The target was a DUF2520 domain-containing protein, with this sequence: MTGSGLKIGIIGAGKAGTALAMGLSRAGYTVAAVASRSPASAYKLADRLPSAIAFDKPQGICEAADVVFIAVPDAAIAGTAAALTARPGMMACHVSAATPLDALEPLRVQGAITGVFHPLQAIGSRAEAEILPGITFAIEAEEPLKALLRQMASRLGGRSVELSGADRVLYHASAVMASNYLVTLVALASGLWLGFANREQAARALVPLIRGTLDNIENIGIPECLTGPIARGDTATIKLHLEALVENAPQTLDIYRELGLETIPIAAAKGGIDEGQATELRALLEKRL

The starting design was a minibinder of 89 residues: MSEAQKLYAELKKLVAEARANNLASDPKVQQQVIDILKKMEEHPEQFPDLNADEVAEVLFSFQDAAKNISQKALKQQHKVIALMPDDDD

This is the structural model for those sequences.
């Protein structure tokens, strides 16, 4: 399957649908049809694409496209799929991290080839195709759709990983930890500034530090990129932090301790601490003050 | 009423008449829709007086009724809606 003659349809003109439509078009695919719950959004997306026609109902996409991407909010995926009449041999994907492939079962029983094509990326602003190069796409599909999706991921400048349905829960949990809980961590760290700043000032100050840390993870790698007191066995500094948190931010204390405990094996793998230091740090972080 | 609002009212009336009389496929009617949309384009400062989703719904109803809608008409529809401000949706 070459992909060069295929017509692509996009159901959903939100951030994910727009990024995918624009990215596939720039990669040389024909995005021929778009639809959205918001009629104006469908027209606005179609205007940005060389050959796309806007439809008010998703069913029009199924008549106009060979490969359909269902890029609606997660709660609407199953309902959208159930309302469609598929042509035999039509290919259909959703783009959700969390939603099982079997949400598309109504299409599969009609003879569609179904799959999942999830861009692993934080799409939280007016993100466009520029966020797709370099990312990983998670793929769950049978052939020939799987091969097509791998080709699309490559042409979008990304990499792919293949998942089974059993993998999806942990895959989504991983993304939640790396993205959503990063926001939580920054919020908690920012709260420690309230004696001398406000939360907005703290977050703005911490973002460059976070970017530098991400650069080190990418360019140096874990465990080697780890710095700070645990990496060098500095139990005195950890004790001072724990005492200050008990006094000033007790609700942050438990998170600090648990992250510290999980940091110890990273520090050990780096070779920065020996087993005695690791035991001392563990005892300190497990101990209530 | 703003000029954009008057043109939109004219558009709604034309689309309703075209649907009621099965004339949406008529090239002359499609050209009339194009002409109204081009006139609306001349008043972009008045587009906040219109609701983009309401205008889009009228245009979809015309598109659905026109089994042979021209590419010229489709492109004009896309263009006019694309010029309207978002509703912060």
């Amino acid at each position: 399957m070459t992909g060069s003659g295929l017509k692509i349809g996009i159901i959903g003109a939100g951030k994910a649908g727009t990024a995918l439509a624009m990215g596939l078009s720039r990669a040389g695919y024909t995005v021929a049809a778009v639809a959205s719950r918001s009629p104006a959004s469908a027209y606005k997306l179609a205007d940005r694409l060389p050959s796309a026609i806007a439809f008010d109902k998703p069913q029009g996409i199924c008549e106009a496209a060979d490969v359909v991407f269902i890029a609606v909010p997660d709660a609407a995926i199953a309902g959208t799929a159930a309302a469609l009449t598929a042509r035999p041999g039509m290919m259909a994907c959703h783009v959700s991290a969390a939603t099982p492939l079997d949400a598309l079962e109504p299409l599969r029983v009609q003879g569609a080839i179904t799959g999942v094509f999830h861009p692993l990326q934080a799409i939280g602003s007016r993100a466009e195709a520029e966020i797709l190069p370099g990312i990983t796409f998670a793929i769950e599909a049978e052939e020939p759709l799987k091969a097509l999706l791998r080709q699309m991921a490559s042409r979008l400048g990304g990499r792919s990983v293949e998942l089974s349905g059993a993998d999806r829960v942990l895959y989504h949990a991983s993304a939640v930890m790396a993205s959503n809980y990063l926001v939580t961590l920054v919020a908690l760290a920012s709260g420690l500034w309230l004696g001398f700043a406000n939360r907005e000032q703290a977050a703005r100050a911490l973002v460059p530090l976070i970017r530098g840390t991400l650069d080190n993870i990418e360019n140096i790698g874990i465990p080697e990129c780890l710095t700070g007191p645990i990496a060098r066995g500095d139990t005195a500094t950890i004790k001072l932090h724990l005492e200050a948190l008990v006094e000033n931010a007790p609700q942050t204390l438990d998170i600090y301790r648990e992250l510290g405990l999980e940091t110890i094996p990273i520090a050990a793998a780096k070779g920065g601490i020996d087993e005695g230091q690791a035991t001392e740090l563990r005892a300190l972080l497990e101990k209530r003050l | 009423m703003s000029e954009a609002q008057k043109l939109y009212a004219e558009l709604k009336k034309l689309v309703a008449e075209a649907r009621a009389n099965n004339l949406a496929s008529d090239p002359k009617v499609q050209q009339q829709v194009i002409d109204i949309l081009k006139k609306m384009e001349e008043h972009p400062e008045q587009f906040p007086d219109l609701n983009a989703d309401e205008v889009a719904e009228v245009l979809f109803s015309f598109q659905d009724a026109a089994k042979n809608i021209s590419q010229k008409a489709l492109k004009q529809q896309h263009k006019v809606i694309a010029l309207m401000p978002d509703d912060d949706d």

The site was a short stretch of the target, with P39, A40, A42, Y43, K44, A46 and D47 in helix, and S38 and A52 through D56 in loops. The starting design had no reliable pose against the target. Each candidate was made from the best design so far, the template, and compared with it. However plausible they seem, the structures and binding effects here were all computed, and none was measured.

## Candidate 1: P85->A

We began in the binder's tail loop with P85->A, at a proline that had no defined contacts. Predicted affinity fell. The binder still lacked a credible pose, so contacts could not explain the drop, and the starting design remained the template.

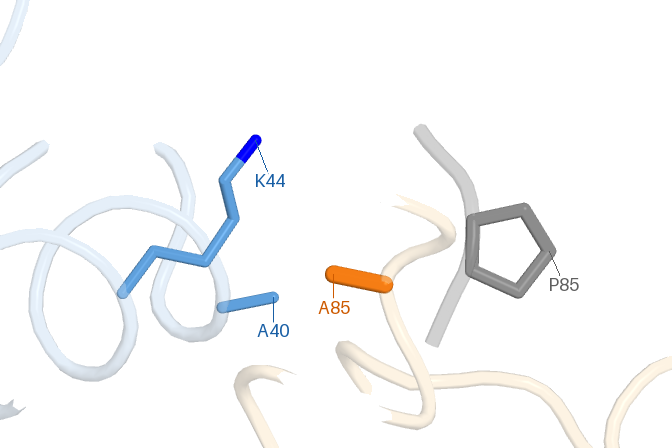
P85->A near target A40 and K44, with the old side chain in gray, the new one in orange and target residues in blue. The close-ups each come from a single predicted structure, whose polar contacts are dashed; the text follows the consensus of the predictions, so the two can differ.

## Candidate 2: K72->E/Q77->L

K72->E/Q77->L changed two residues in binder helix 5, neither with established contacts. Predicted affinity rose sharply, and this became the template. A pose emerged in which L77 grazed target Y43, while E72 made no lasting contact. Leucine may have offered the tyrosine ring a better nonpolar surface, but the credit could not be divided between the mutations.

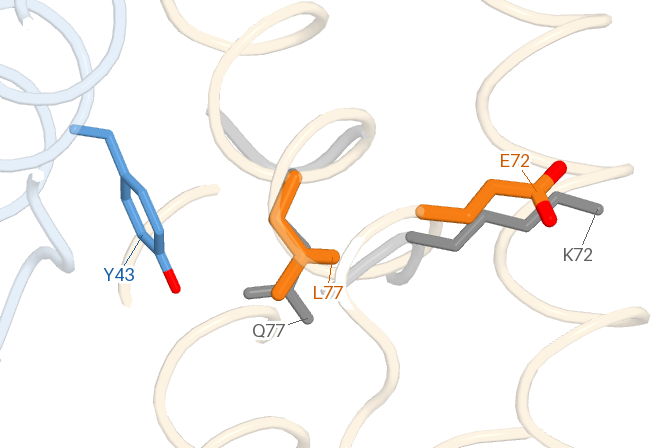
K72->E/Q77->L, shown with target Y43.

## Candidate 3: A82->G

In binder helix 5, A82 rested against target D47, and A82->G removed its methyl group. The mutation was predicted to boost binding greatly and was carried forward. G82 only brushed target K44 and D47, but the backbone of binder I81 gained a hydrogen bond to K44. Losing the methyl may have let the helix end settle against the target.

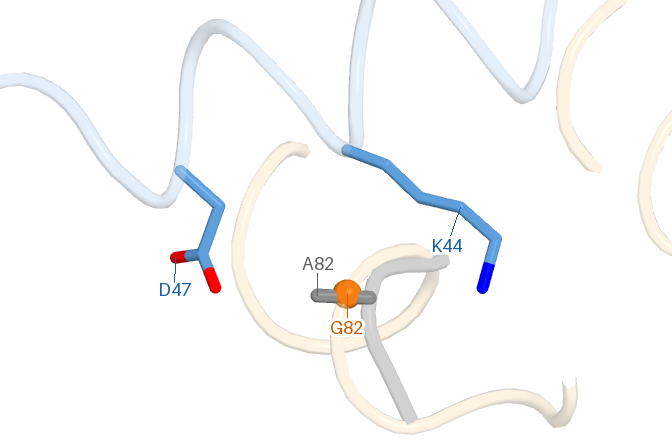
A82->G, shown with target K44 and D47.

## Candidate 4: F60->V

F60, in binder helix 4, lay against target P39, Y43, A54, F55 and D56, and its backbone hydrogen-bonded to Y43. With F60->V, predicted affinity fell steeply, so the template stood. No reliable pose remained. Valine was probably too short to replace a ring spanning the target's helix and loop.

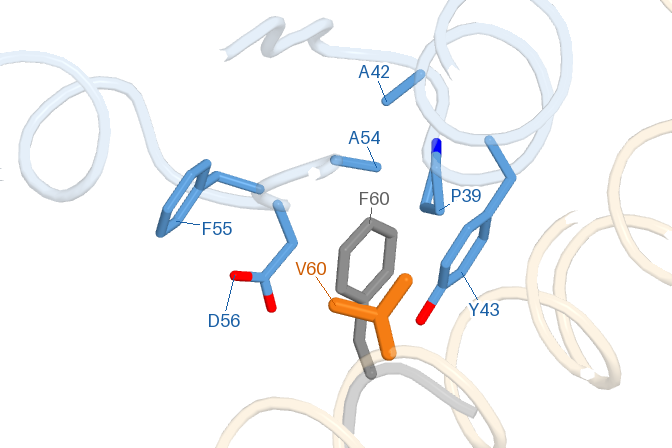
F60->V laid onto the template's pose, with target P39, A42, Y43, A54, F55 and D56.

## Candidate 5: I81->R

I81->R put a charge in binder helix 5, where isoleucine nestled against target A40, Y43 and K44 and made the backbone bond to K44. This was predicted to diminish binding severely and was set aside. The pose became uncertain. A long, positive side chain likely fitted poorly in a snug, largely nonpolar spot beside a lysine.

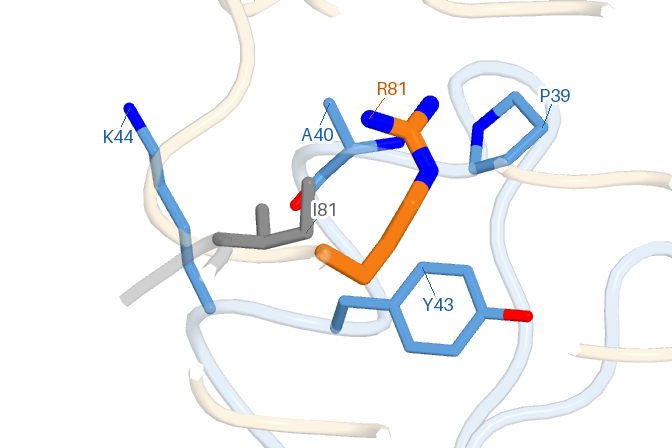
I81->R, shown with target P39, A40, Y43 and K44.

## Candidate 6: F60->H

F60->H placed a different ring at the binder position touching target P39, Y43 and A54 through D56. The result was a large fall in predicted affinity, and the template was kept. Again the model found no dependable pose. Histidine is smaller and more polar than phenylalanine, which suggested that a ring alone was not enough.

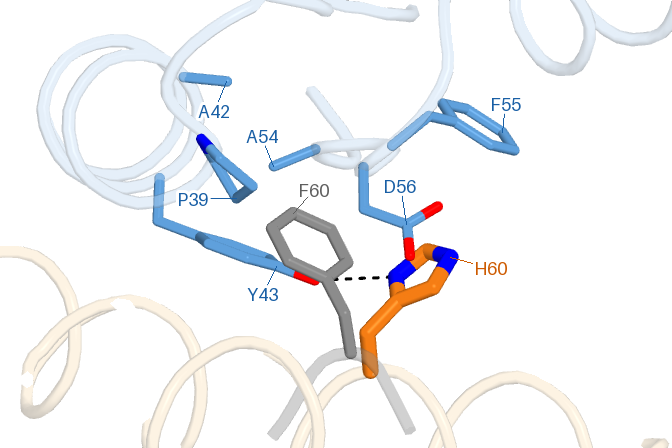
F60->H, shown with target P39, A42, Y43, A54, F55 and D56.

## Candidate 7: D64->N

D64, in binder helix 4, sat close to target D56, one negative charge beside another. With D64->N, predicted affinity rose, giving a new template. N64 formed a hydrogen bond to D56. The neutral amide kept nearly the same shape and probably turned a repulsion into an attraction.

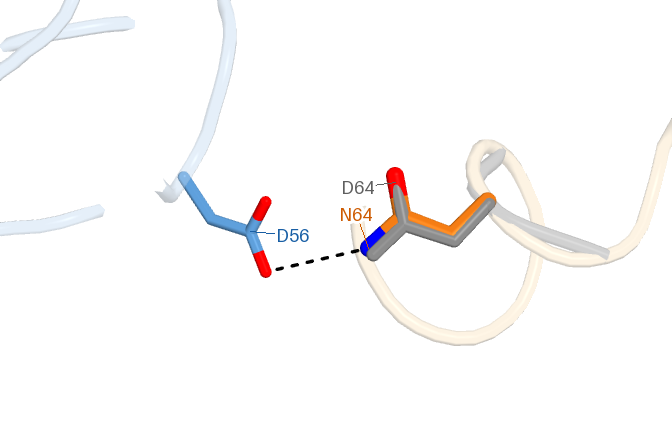
D64->N, shown with target D56.

## Candidate 8: E57->D/F60->W

E57->D/F60->W shortened one side chain of binder helix 4 and enlarged another. E57 had leaned on target P39, and F60 had bridged P39, Y43 and the target loop. Together the mutations were predicted to diminish binding greatly, and neither was kept. The binder no longer had a settled pose. Tryptophan may have been too bulky, though the shorter D57 could also have contributed.

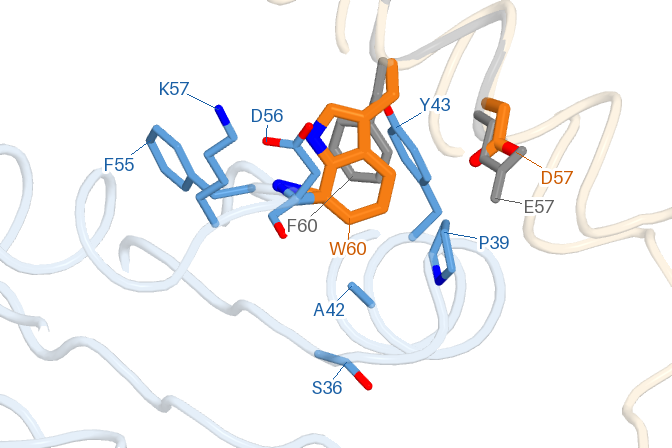
E57->D/F60->W, shown with target residues including P39, Y43, F55 and D56.

## Candidate 9: Q63->N/L77->F

Q63, in binder helix 4, hydrogen-bonded to target Y43 and the backbone of A54, while L77 in helix 5 lay against Y43. For Q63->N/L77->F, predicted affinity fell, leaving the template unchanged. F77 still touched Y43, but N63 held no stable contact. Asparagine, one carbon shorter, may have failed to reach its partners, although a cost from F77 could not be excluded.

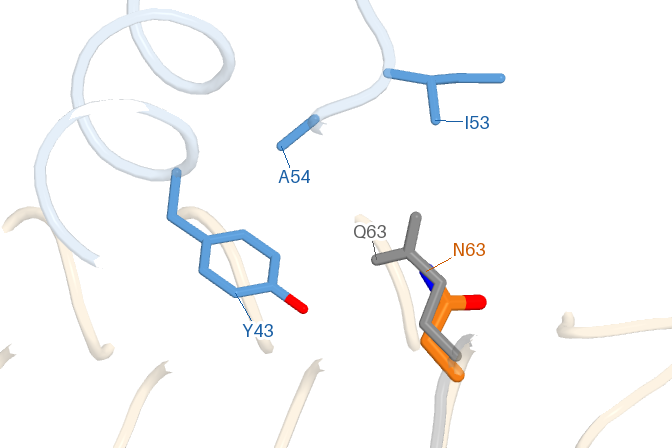
The Q63->N mutation, shown with target Y43, I53 and A54.

## Candidate 10: Q63->M

Q63->M replaced the binder amide that bonded to target Y43 and A54 with a nonpolar chain of similar length. Predicted affinity fell a long way, and the mutation was dropped. No trustworthy pose was left. Methionine cannot reproduce those hydrogen bonds, so this position seemed to need polarity as well as reach.

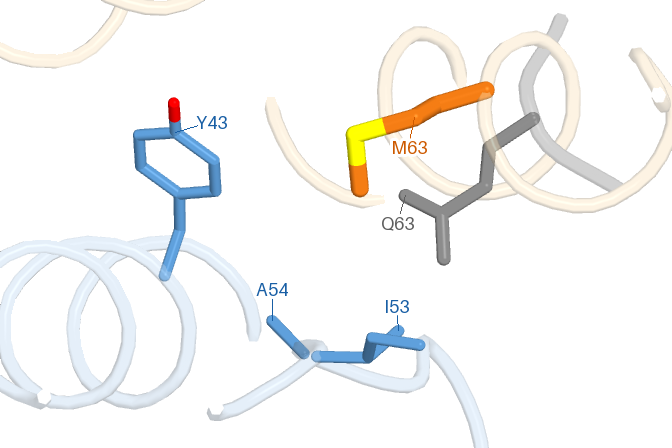
Q63->M, shown with target Y43, I53 and A54.

## Candidate 11: L74->I

L74->I moved the branch point of a side chain in binder helix 5 that touched target I53. Predicted affinity was essentially unchanged, and the template stayed. I74 made no persistent contact with the target, which suggested that the contact with I53 contributed little.

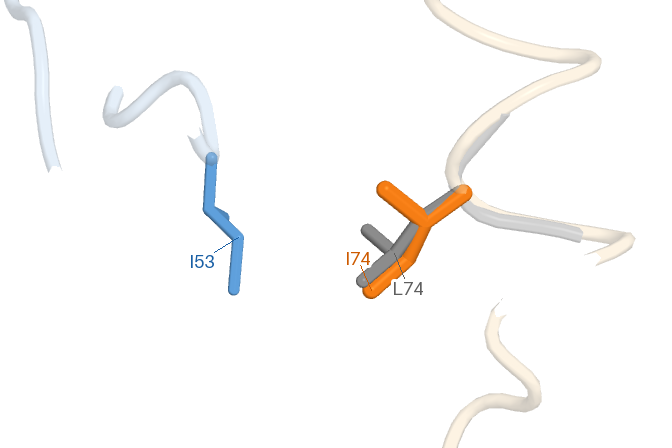
L74->I, shown with target I53.

## Candidate 12: H78->I/M84->D

In binder helix 5, H78 fitted against target Y43, A46, D47 and I53, and in the tail, M84 made a backbone hydrogen bond to target K44. H78->I/M84->D was predicted to diminish binding heavily and went no further. The pose could no longer be defined. Isoleucine may have been a poor substitute for a flat, polar ring, or aspartate may have rearranged the tail; the pairing left this open.

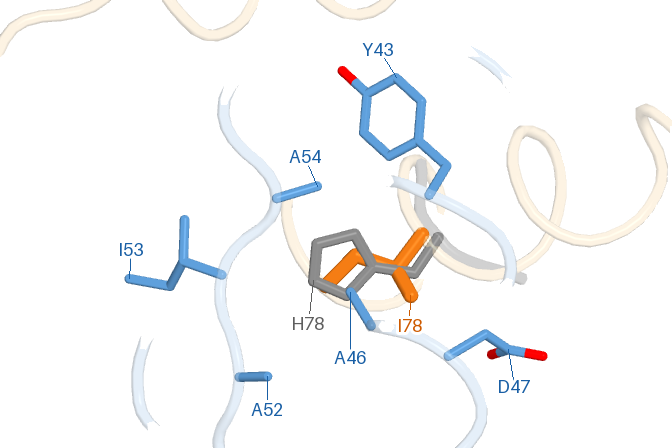
The H78->I mutation laid onto the template's pose, with target Y43, A46, D47, A52, I53 and A54.

## Candidate 13: L59->V

L59, in binder helix 4, met target Y43 through both side-chain packing and a backbone hydrogen bond. L59->V brought a steep fall in predicted affinity and was not adopted. The model could not place this binder with confidence. Valine is shorter and less suited to helices, so it may have disturbed both interactions.

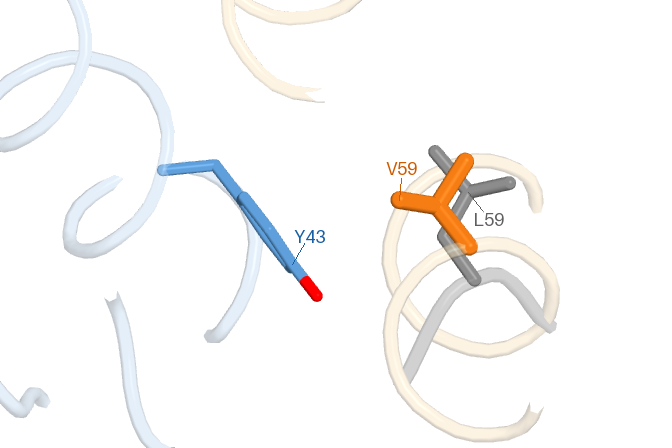
L59->V, shown with target Y43.

## Candidate 14: K79->I/M84->L

K79->I/M84->L altered a lysine in binder helix 5 that just skimmed target D47, and the tail methionine whose backbone bonded to target K44. Predicted affinity fell drastically, and the template held. There was no convincing pose, and the modest earlier contacts did not readily explain that. Both candidates that changed M84 had fared badly, but each carried a second mutation.

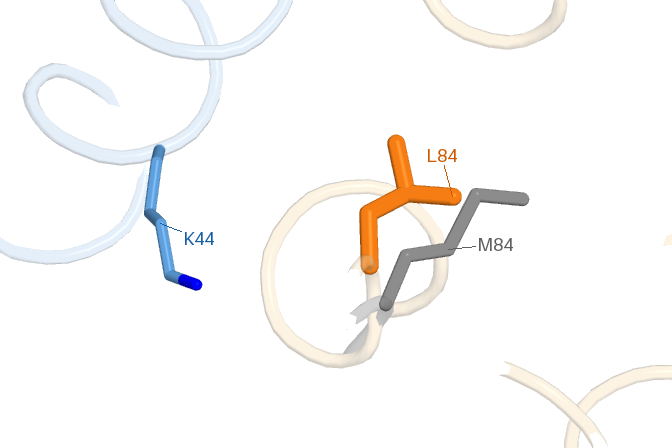
The M84->L mutation, shown with target K44.

## Candidate 15: D53->G

D53, in binder helix 4, touched target P39 and hydrogen-bonded to S38 and the backbone of A40. D53->G was predicted to diminish binding sharply, so the aspartate stayed. The variant had no secure pose. A carboxylate suits the exposed backbone NH groups at the start of a target helix, and glycine probably gave up that anchor while loosening the binder's own helix.

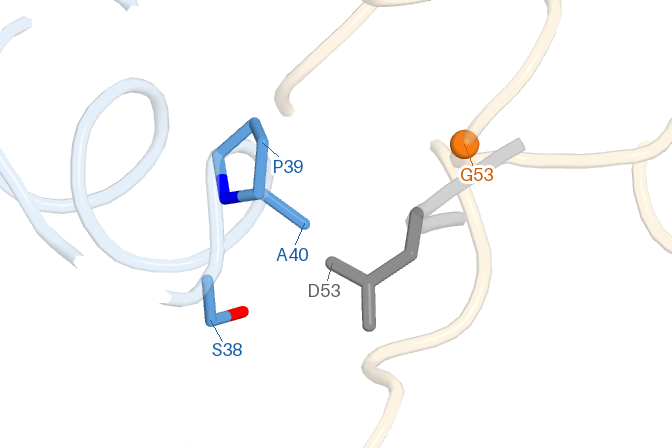
D53->G, shown with target S38, P39 and A40.

## Candidate 16: L59->M

L59->M put a longer, unbranched side chain where the binder's leucine packed against target Y43 and bonded to it through the backbone. Predicted affinity fell, and the leucine was retained. M59 preserved both interactions, so the contacts did not account for the loss. Taken with the larger drop for valine, this hinted that leucine's particular shape mattered.

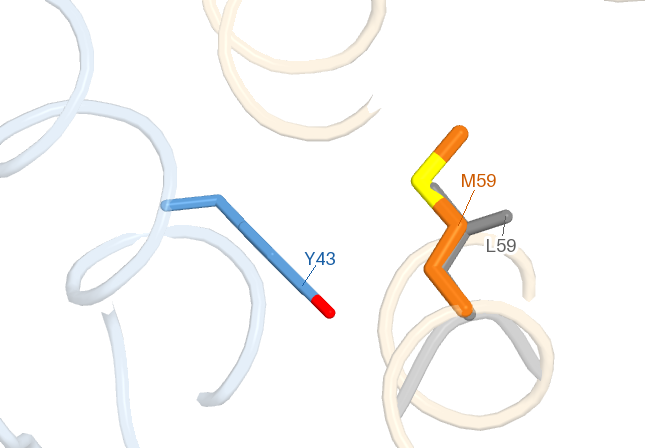
L59->M, shown with target Y43.

## Candidate 17: I81->W

I81->W introduced a large ring in binder helix 5, where isoleucine met target A40, Y43 and K44. Predicted affinity fell dramatically, and the template remained. As with arginine, no reliable pose survived. Both replacements were larger than isoleucine, so limited room was a likely common cause.

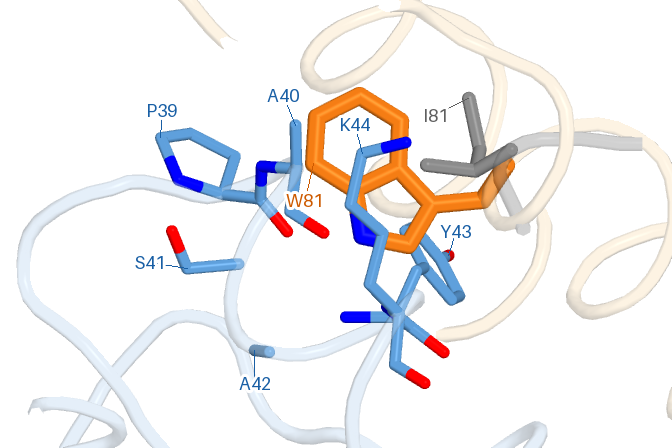
I81->W laid onto the template's pose, with target P39 through K44.

## The final design

The best design overall was candidate 7, carrying D64->N/K72->E/Q77->L/A82->G: MSEAQKLYAELKKLVAEARANNLASDPKVQQQVIDILKKMEEHPEQFPDLNADEVAEVLFSFQNAAKNISQEALKQLHKVIGLMPDDDD

Its predicted affinity was far above that of the start, and its interface was modelled with confidence.

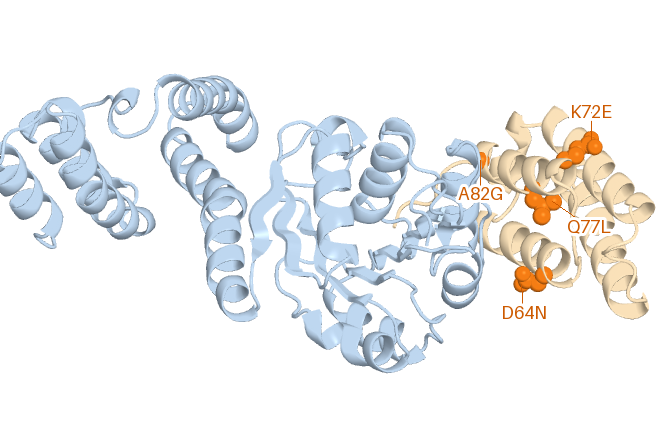
The whole final complex, with the target in pale blue, the binder in pale orange and side chains that differ from the start as orange spheres.

## What this target wanted

The predictions favored two binder helices gathered around target Y43, with binder A56, L59, F60, L77, H78 and I81 packed against it. They preferred phenylalanine at binder position 60 to valine or histidine, leucine at 59 to valine or methionine, and a compact isoleucine at 81 to arginine or tryptophan. Leucine at 77 and histidine at 78 suited the modelled interface, though neither was tested alone. Binder position 74 tolerated isoleucine.

Around that core, the predictions favored well-placed polar groups on the binder: aspartate at 53 for target S38 and A40, glutamine at 63 for target Y43 and A54, and neutral asparagine at 64 for target D56. Glycine was preferred to alanine at binder position 82, close to where target K44 was held by the backbones of binder I81 and M84 and by a salt bridge from binder D86.

The changes to avoid, going by these predictions, were placing a negative charge beside target D56, removing the hydrogen-bonding side chains at binder positions 53 and 63, and altering the size or shape of the close-fitting residues at 59, 60 and 81.